Reading a nanobody's grip on a cytidyltransferase-like domain

The most distinctive feature of this site is a phenylalanine almost at the very start of the target's chain. It offers a greasy aromatic side chain from a loop, and much of the binder gathers around it. The target is the cytidyltransferase-like domain-containing protein, and the binder is a nanobody. Nobody has made or tested any binder described here: the structures and the binding effects alike are computed predictions.

Target sequence: MFYKNVSLVTGGFDPIHSGHISYFSRAKDFSDFLVVGINTEEWLTRKKGQYFQSWKERAEIIRHLTMVDAVITVPDDDQGSACGAIAKCLEIADKVIFCNGGDRGKSNTPETDKYGENPRVQFEFGIGGDDKMNSSSWILKGYFDRQRKLLGI

Starting nanobody: QVKLEESGGGSVQAGGSLRLSCAASGHTVNVLMAGWFRQVPGKEREGVARIYTRRGTTWYADSVRDRFTISQDNAKNTVYLQMNSLKLEDTAIYYCTLLGDEEGEYYHFKTVWGQGTQVTVSS

Predicted complex (target, then binder):
């Protein structure tokens, strides 16, 4: 394989914020090569009703962060899982260290169902402190609320 | 399609030098990493050297550190492996490889391998 260990983080990152930077930096500490899997516009639309920035815009921003070594698309599946991103990383590394944020559970996820017994996949939890998945949504909601006041809607 | 063409292999006496070249042609959106692997027949393929193209950072296997140097010429889409102080155990088929994005709406890993070039070191 190209790498002994690869760290993987996944998410919408729409928009990216400082909590994501902490998350990426902590994930990088597990390996010499950090992959960021970015969910599609379709995944965001299904999960949140719409997307804010295109996949390409999010990828261009994220791939220029100092701790990020590669960016990939998370293949969209029926469960909205990261399993496709893990599979892509297994093609290039002996071991994939899948890093979960502080709000992800340790069991009963599609990823643990598929890879929980796989010796080439290591799960890490609580990465990046108490950074919630909804932080991007809270940023956007705050913006919408300010715009509604500004426009008198 | 991306194609890789290796050159510069051959026979050399121990202590000698060779320079391998790997030229990429075809359409690629973004090259993330280029590298060299080698394989002795009947053994597993092993990594030799890598360059992470955006940052220019390098990695070397312990067996070649301080003897081999990987470099890139982005204007020519070419990666080089300078192999100095060659030893008998460096005899192998050397494969150029490239990890990058495939062209399209969404990025995913695309791995490309060269055909391989023989390096033979004799005493």
């Amino acid at each position: 394989m190209f790498y002994k260990n690869v760290s993987l983080v996944t998410g919408g990152f729409d928009p990216i914020h400082s909590g994501h930077i902490s998350y990426f930096s902590r994930a990088k500490d597990f390996s010499d090569f950090l992959v960021v899997g970015i969910n599609t516009e379709e995944w965001l639309t299904r999960k949140k009703g719409q997307y804010f920035q295109s996949w390409k815009e999010r990828a261009e921003i994220i791939r220029h962060l100092t701790m990020v070594d590669a960016v990939i698309t998370v293949p969209d599946d029926d469960q909205g899982s990261a399993c496709g991103a893990i599979a892509k990383c297994l093609e290039i590394a002996d071991k994939v260290i899948f890093c979960n944020g502080g709000d992800r559970g340790k069991s009963n996820t599609p990823e643990t169902d598929k890879y929980g017994e796989n010796p080439r996949v290591q799960f890490e939890f609580g990465i990046g402190g108490d950074d919630k998945m909804n932080s991007s949504s809270w940023i956007l909601k705050g913006y919408f609320d300010r715009q509604r006041k500004l426009l008198g809607i | 399609q991306v194609k890789l063409e290796e050159s510069g292999g051959g026979s050399v006496q121990a202590g000698g030098s060779l320079r391998l070249s790997c030229a990429a042609s075809g359409h690629t959106v973004n090259v993330l990493m280029a590298g060299w692997f080698r394989q002795v027949p009947g053994k597993e393929r092993e990594g030799v050297a890598r360059i992470y193209t955006r940052r220019g950072t390098t990695w070397y296997a312990d067996s070649v550190r301080d003897r081999f140097t990987i470099s890139q010429d982005n204007a020519k889409n070419t990666v080089y492996l300078q192999m100095n102080s060659l030893k008998l155990e460096d005899t192998a088929i050397y494969y150029c490889t490239l990890l990058g994005d495939e062209e399209g709406e969404y990025y995913h890993f695309k791995t490309v391998w060269g055909q391989g070039t023989q390096v033979t070191v004799s005493s």

Numbering simply counts along each chain as shown, not by an antibody scheme. In the starting model, the binder's Met33, Phe37, Arg50, Thr97, Thr111 and Trp113 all touch the target's Phe2. Beside this, binder Phe109, in CDR3, sits among target Val35, Ala70, Ile72, Lys88 and Ile92. Binder Tyr106 and Tyr107 lie against target Trp55, while binder Arg54 and Arg55, in CDR2, reach the target loop running from Arg63 to Asp69. Each round below swaps residues in the best design so far, the parent sequence.

The first round swaps N30A/Y52M/F109Q into the starting design. Compared with the parent sequence, the triple swap is predicted to reduce affinity for the target, and it is dropped. In the parent, Asn30 only grazes target Arg63, Tyr52 lies on target Tyr3 and Phe33, and Phe109 fills its greasy patch. The model does not settle on a trustworthy placement for the variant, so its new contacts can't be read. A polar glutamine probably suits the patch around Phe109 poorly, though three swaps came together.

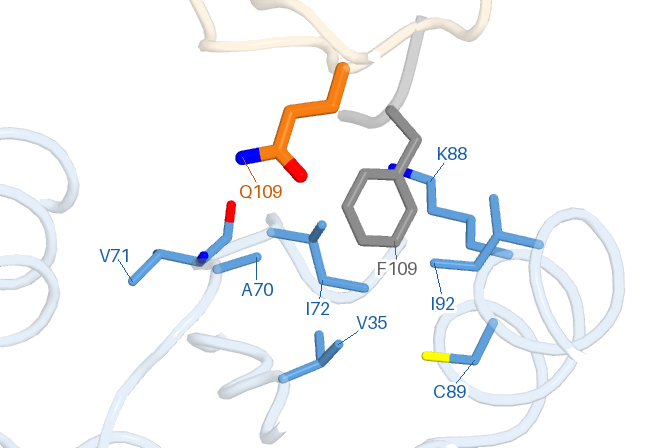
The F109Q swap laid onto the earlier design's pose, with the old side chain gray, the new one orange, and target residues including Val35, Ala70, Ile72, Lys88 and Ile92 blue. Only one of the repeated predictions is pictured each time, with dashes for its possible hydrogen bonds; the text counts only contacts that most of the models share.

The next round swaps Y52N/H108T. The pair is computed to be stabilizing for binding, by a plain margin, and becomes the parent sequence. Tyr52 gives up its packing on target Tyr3 and Phe33; Asn52 instead hydrogen-bonds to target Asp69. In CDR3, His108 hardly meets target Lys88, whereas Thr108 rests against it. A small polar side chain near Asp69 may suit position 52, but the two swaps can't be separated.

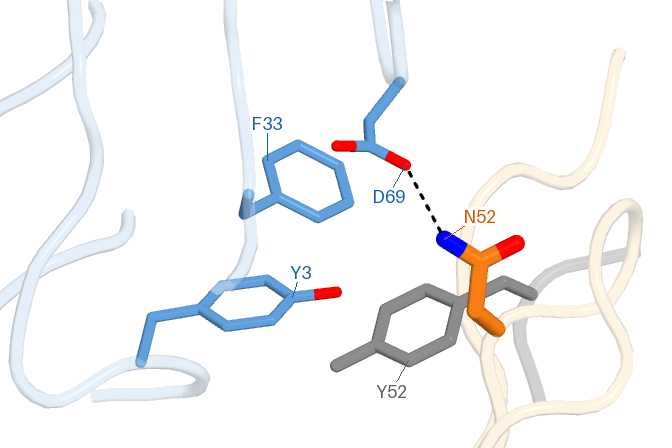
Close-up of Y52N with target Tyr3, Phe33 and Asp69.

L99M/Y107Q follows, both in CDR3. In terms of binding the target, this presumably makes the binder on par with the parent sequence, which stays in place. Met99 keeps Leu99's contacts with target Phe2 and Ile92, as one might expect of one greasy side chain replacing another. Tyr107 had packed on target Trp55 and Val71, with its backbone bonded to Thr73; Gln107 loses that packing but hydrogen-bonds to Thr73 through its side chain and to Lys88 through its backbone. Neighboring Tyr106 shifts towards target Arg63.

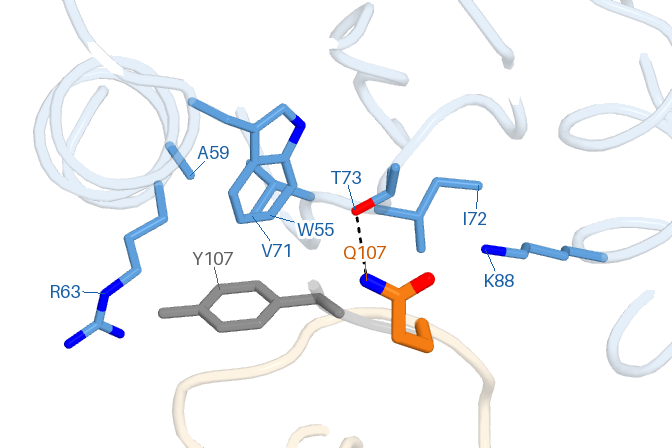
Close-up of Y107Q with target residues including Trp55, Arg63, Val71, Thr73 and Lys88.

Now L32K/L98P. The prediction for this pair is affinity-reducing, and strongly so; the parent sequence stays. Leu32, in CDR1, packs on target Ala70, while Leu98, in CDR3, just brushes Phe2. No reliable arrangement emerges for the variant. Lysine puts a charge where a greasy side chain met alanine, and proline restricts the CDR3 backbone; either could plausibly hurt.

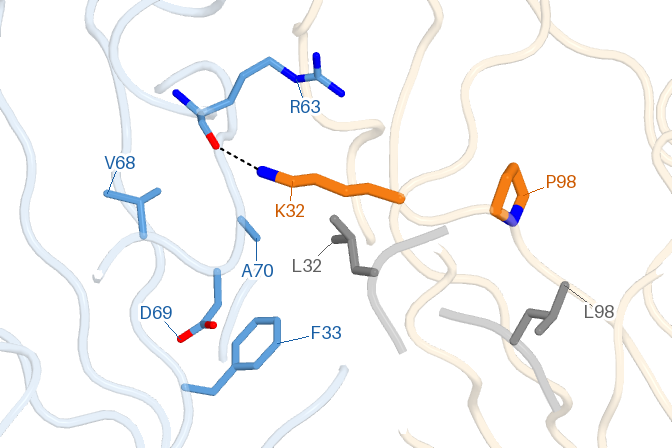
Close-up of L32K and L98P with target Phe33, Arg63, Val68, Asp69 and Ala70.

Y106W/F109A comes next. By prediction, it seems to diminish affinity by a large margin, and the parent sequence is kept. Tyr106 packs on target Trp55 and Thr73; Phe109 touches Val35, Ala70, Ile72, Lys88, Cys89 and Ile92. The variant's pose is too uncertain to interpret. Alanine is far smaller than phenylalanine and likely leaves much of that patch unfilled, although the tryptophan may contribute to the loss.

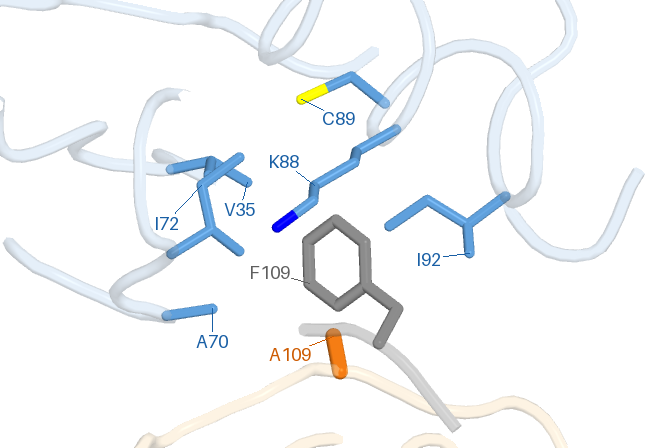
Close-up of F109A with target Val35, Ala70, Ile72, Lys88, Cys89 and Ile92.

The following round pairs T97R/F109H. The model expects it to leave the binder's hold on the target much looser than the parent sequence's, so nothing carries forward. Thr97 sits against target Phe2, and Phe109 occupies the same greasy patch as before. Again the model offers no dependable new contacts. Histidine is aromatic but more polar than phenylalanine, which may make it a poor match there; the bulky, charged Arg97 is an equally open suspect.

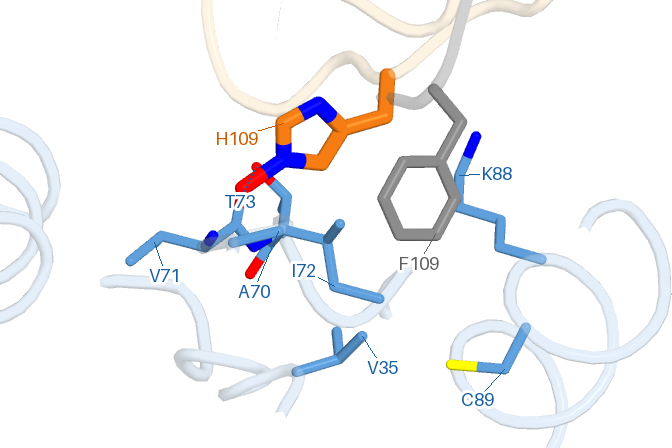
Close-up of F109H with target residues including Val35, Ala70, Ile72, Lys88 and Cys89.

L32F/F109W keeps both positions aromatic. Compared with the parent sequence, it is predicted to reduce affinity for the target, and it is set aside. Phe32 keeps Leu32's contact with target Ala70 and adds Phe33. Trp109 touches every target residue that Phe109 did, yet Tyr106 loses Thr73. The contact list alone doesn't explain the loss; tryptophan's greater size may strain the fit.

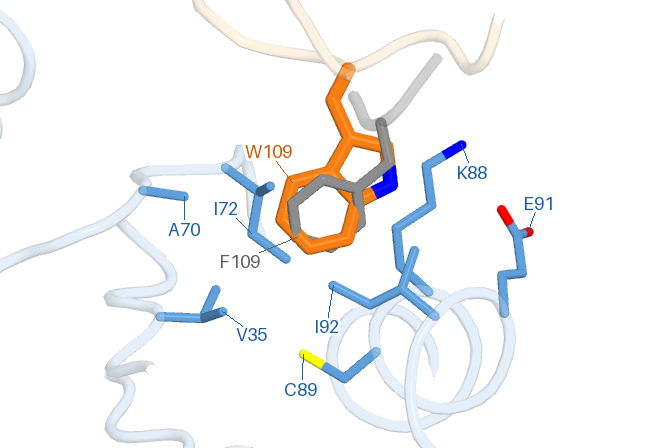
Close-up of F109W with target residues including Val35, Ala70, Ile72, Lys88 and Ile92.

R50K/F109Y is the next pair. It is computed to be strongly destabilizing for binding, and the parent sequence remains. Arg50, in CDR2, hydrogen-bonds through its side chain to the backbone of target Phe2 and packs on Phe2 and Tyr3. The variant has no pose worth reading. Tyrosine adds a polar hydroxyl to the ring at 109, perhaps unwelcome in greasy surroundings, but the change at Arg50 could matter just as much.

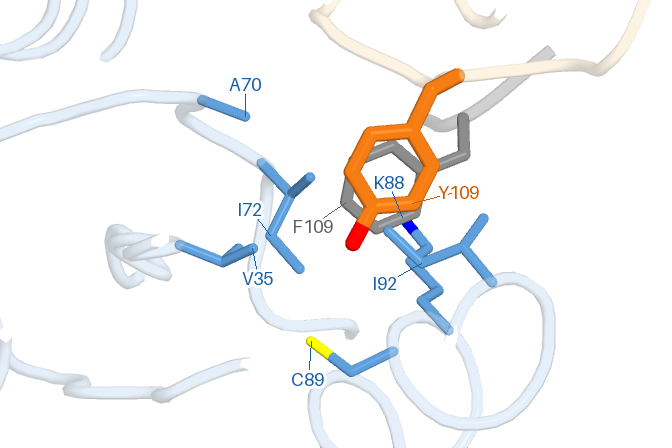
Close-up of F109Y, from the round with R50K, with target Val35, Ala70, Ile72, Lys88, Cys89 and Ile92.

T28I/R55H moves to the first two loops. This presumably makes the binder inferior to the parent sequence, which is retained. Residue 28 has no steady target contact before or after. Arg55 had a salt bridge with target Asp69 and a side-chain hydrogen bond to the backbone of Thr66; His55 only grazes both residues, and Arg50 loses its bond to Phe2's backbone. Those losses fit a weaker grip, but the pairing leaves the cause open.

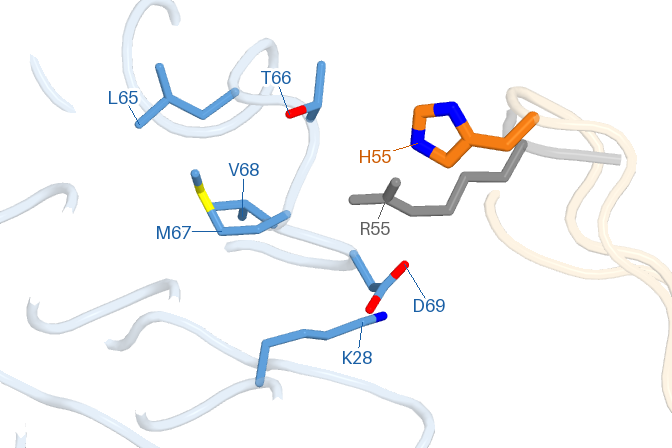
Close-up of R55H, from the round with T28I, with target residues including Leu65, Thr66, Val68 and Asp69.

Then L32F/F109Y. The annotation is again a predicted one: affinity-reducing, by a large margin, with the parent sequence unchanged. Leu32's contact with target Ala70 and Phe109's broad packing are the features at stake, and the variant has no trustworthy pose to compare. The added hydroxyl at 109 may be the burden, though Phe32 cannot be cleared.

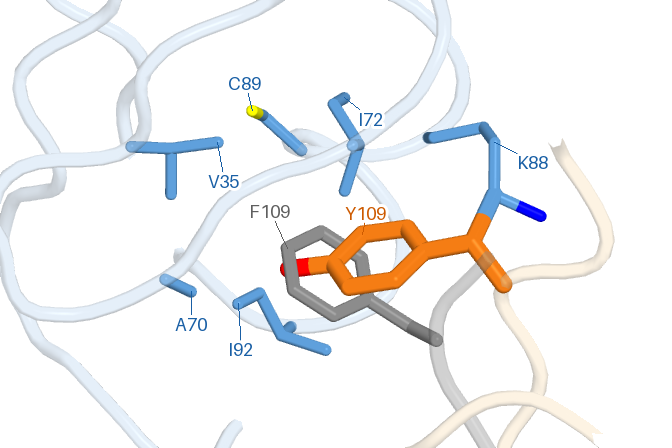
Close-up of F109Y, from the round with L32F, with target Val35, Ala70, Ile72, Lys88, Cys89 and Ile92.

R55H/D101V brings the histidine back with a different partner. By prediction, it seems to enhance affinity greatly, and both swaps carry forward. His55 again gives up Arg55's salt bridge and merely grazes target Asp69, while Asn52 loses its bond there. Residue 101, in CDR3, stays at the edge of target Val71. Leu32 gains Phe33 and Leu99 gains Tyr3. These modest changes don't account for so large an effect; a greasy valine may simply suit Val71 better than a charged aspartate.

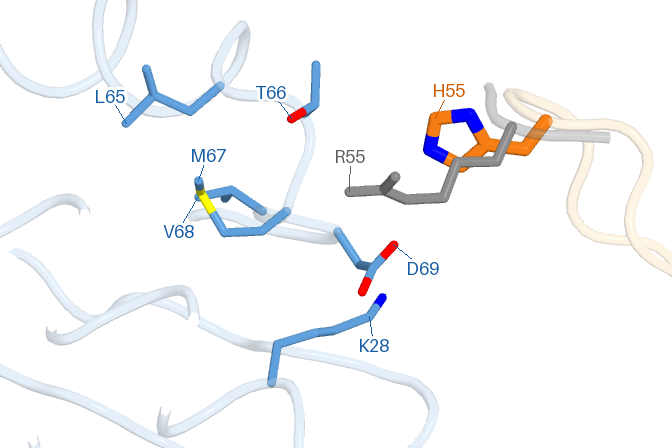
Close-up of R55H, from the round with D101V, with target residues including Leu65, Thr66, Val68 and Asp69.

N30I/R54K works on the same side of the interface. The binder's hold on the target is modelled as tighter than the parent sequence's, and the pair is adopted. Ile30 packs on target Arg63, which Asn30 had only skimmed. Lys54 keeps Arg54's side-chain bonds to the backbones of Arg63 and Val68 and adds Leu65. Asn52 regains Asp69, and His55 bonds to Thr66's backbone, while a few contacts with Phe2 and Tyr3 are lost. Isoleucine's larger greasy surface may help, but neither swap is isolated.

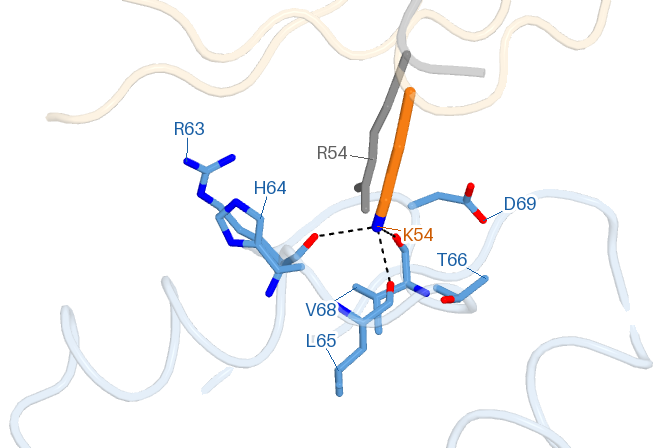
Close-up of R54K with target residues including Arg63, Leu65, Thr66, Val68 and Asp69.

M33I/Y106R follows. Compared with the parent sequence, it is predicted to reduce affinity for the target, so it goes no further. Ile33 keeps target Phe2 and adds Tyr3 and Phe33. Arg106 forms salt bridges with Glu41 and Glu42 but gives up Tyr106's packing on Thr40 and Pro75. On paper the gains look sufficient, so the contacts don't explain the result.

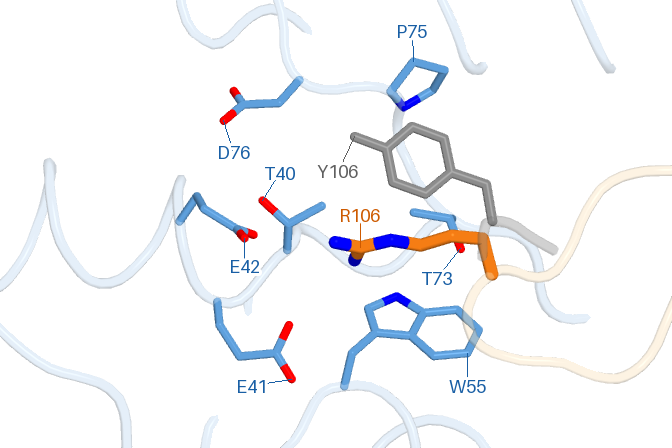
Close-up of Y106R with target residues including Thr40, Glu41, Glu42, Thr73 and Pro75.

T97R/Y106T/F109L changes three CDR3 positions. The trio is computed to be strongly destabilizing for binding, and it is rejected. Arg97 still meets target Phe2, but Thr106 keeps only Thr73, and Leu109 loses Val35, Ala70 and Ile92. Leucine is greasy but lacks the aromatic ring, and probably covers the patch less fully; the other swaps may add to the damage.

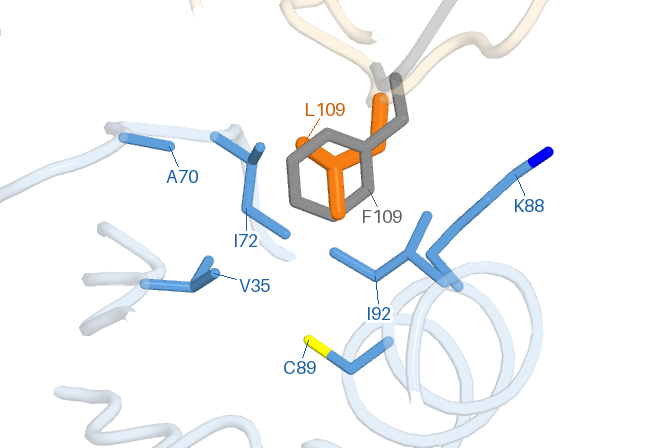
Close-up of F109L with target Val35, Ala70, Ile72, Lys88, Cys89 and Ile92.

A34M/Y106E/T111A is another triple. It presumably makes the binder superior to the parent sequence, by a plain margin, and takes its place. Glu106 loses target Thr40 but keeps Thr73 and Pro75 and forms a salt bridge with Lys88. Ala111 still touches Phe2, and residue 34 has no steady target contact either way. The opposite charges of Glu106 and Lys88 offer a sensible reason, though not an isolated one.

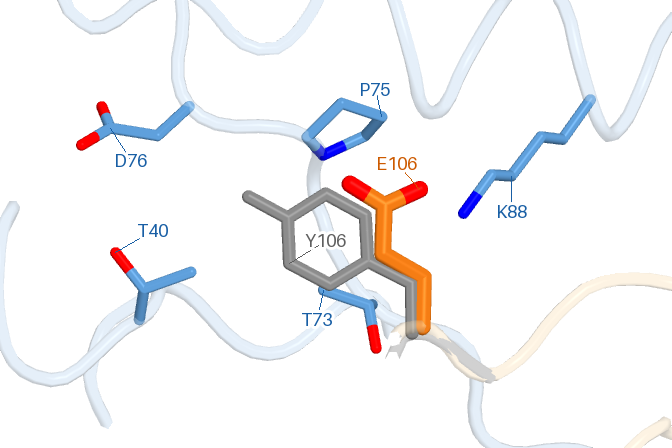
Close-up of Y106E with target Thr40, Thr73, Pro75, Asp76 and Lys88.

T28I/N52Q/T53I returns to the first two loops. The predicted annotation is affinity-neutral, and the parent sequence stays. Gln52 trades Asn52's hydrogen bond to target Asp69 for one to Tyr3, plus packing on Phe33. Residues 28 and 53 lack steady target contacts before and after. One polar contact replacing another may explain the balance.

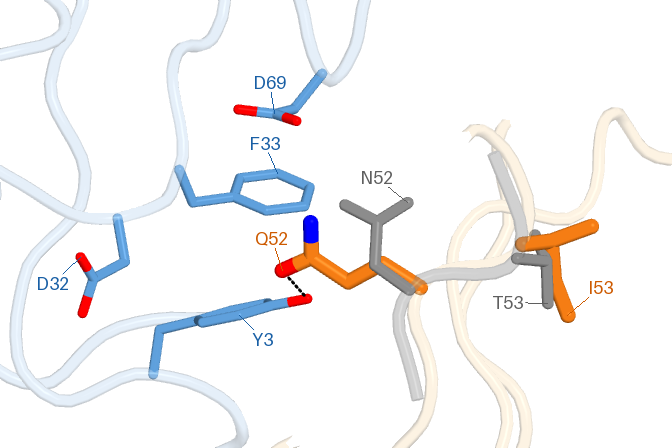
Close-up of N52Q and T53I with target Tyr3, Asp32, Phe33 and Asp69.

M33Y/Y107F is the last round. By prediction, it seems to diminish affinity severely, and it is discarded. Tyr33 keeps target Phe2 and adds Tyr3. Phe107 retains all of Tyr107's listed contacts: packing on Trp55 and Ile72, and backbone bonds to Thr73 and Lys88. The swap at 107 removes a hydroxyl, but nothing in these contacts explains so large a loss.

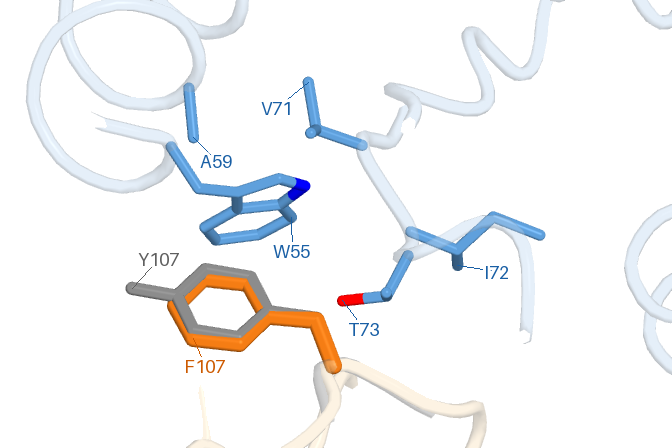
Close-up of Y107F with target Trp55, Ala59, Val71, Ile72 and Thr73.

The best design is therefore the one from the A34M/Y106E/T111A round, predicted to bind far better than the starting nanobody.

Final nanobody: QVKLEESGGGSVQAGGSLRLSCAASGHTVIVLMMGWFRQVPGKEREGVARINTKHGTTWYADSVRDRFTISQDNAKNTVYLQMNSLKLEDTAIYYCTLLGVEEGEEYTFKAVWGQGTQVTVSS

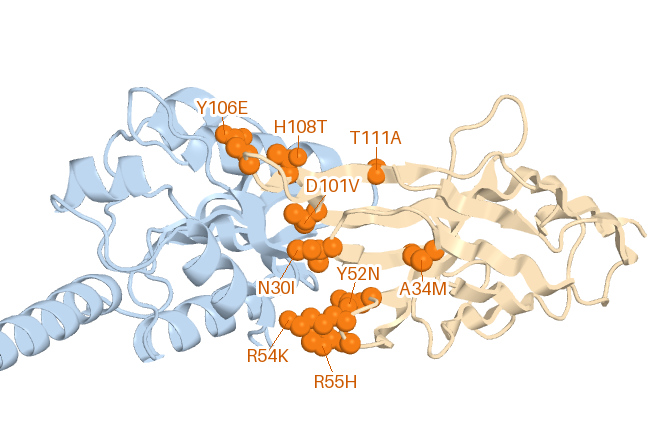
The whole final complex, with the target pale blue, the binder pale orange, and the side chains that differ from the start shown as orange spheres.

What this target wants, as far as the predictions go, is a greasy core with well-placed polar contacts around it. They most consistently favor phenylalanine at binder position 109, against target Val35, Ala70, Ile72, Lys88, Cys89 and Ile92: glutamine, alanine, histidine, tryptophan, tyrosine and leucine all appear in losing rounds, though always with other swaps. Around target Phe2, they favor keeping Met33, Arg50 and Thr97, with the same caution about paired changes; small Ala111 is compatible with a good design. Leu32 is best left greasy and no larger, since both lysine and phenylalanine there came in losing combinations.

At position 106, the predictions favor a negative charge facing target Lys88 over tryptophan, arginine or threonine. Position 52 suits a modest polar side chain, asparagine or glutamine, and position 54 a positive one that reaches the backbone of the Arg63 to Val68 loop. Isoleucine at 30 and valine at 101 belong to improved combinations, as does His55, which also appeared in a losing one. Tyr107 is worth keeping: glutamine was tolerated in an earlier parent, while phenylalanine came with a severe predicted loss. Matching contacts alone is not enough, as the tryptophan at 109 and the phenylalanine at 107 both show.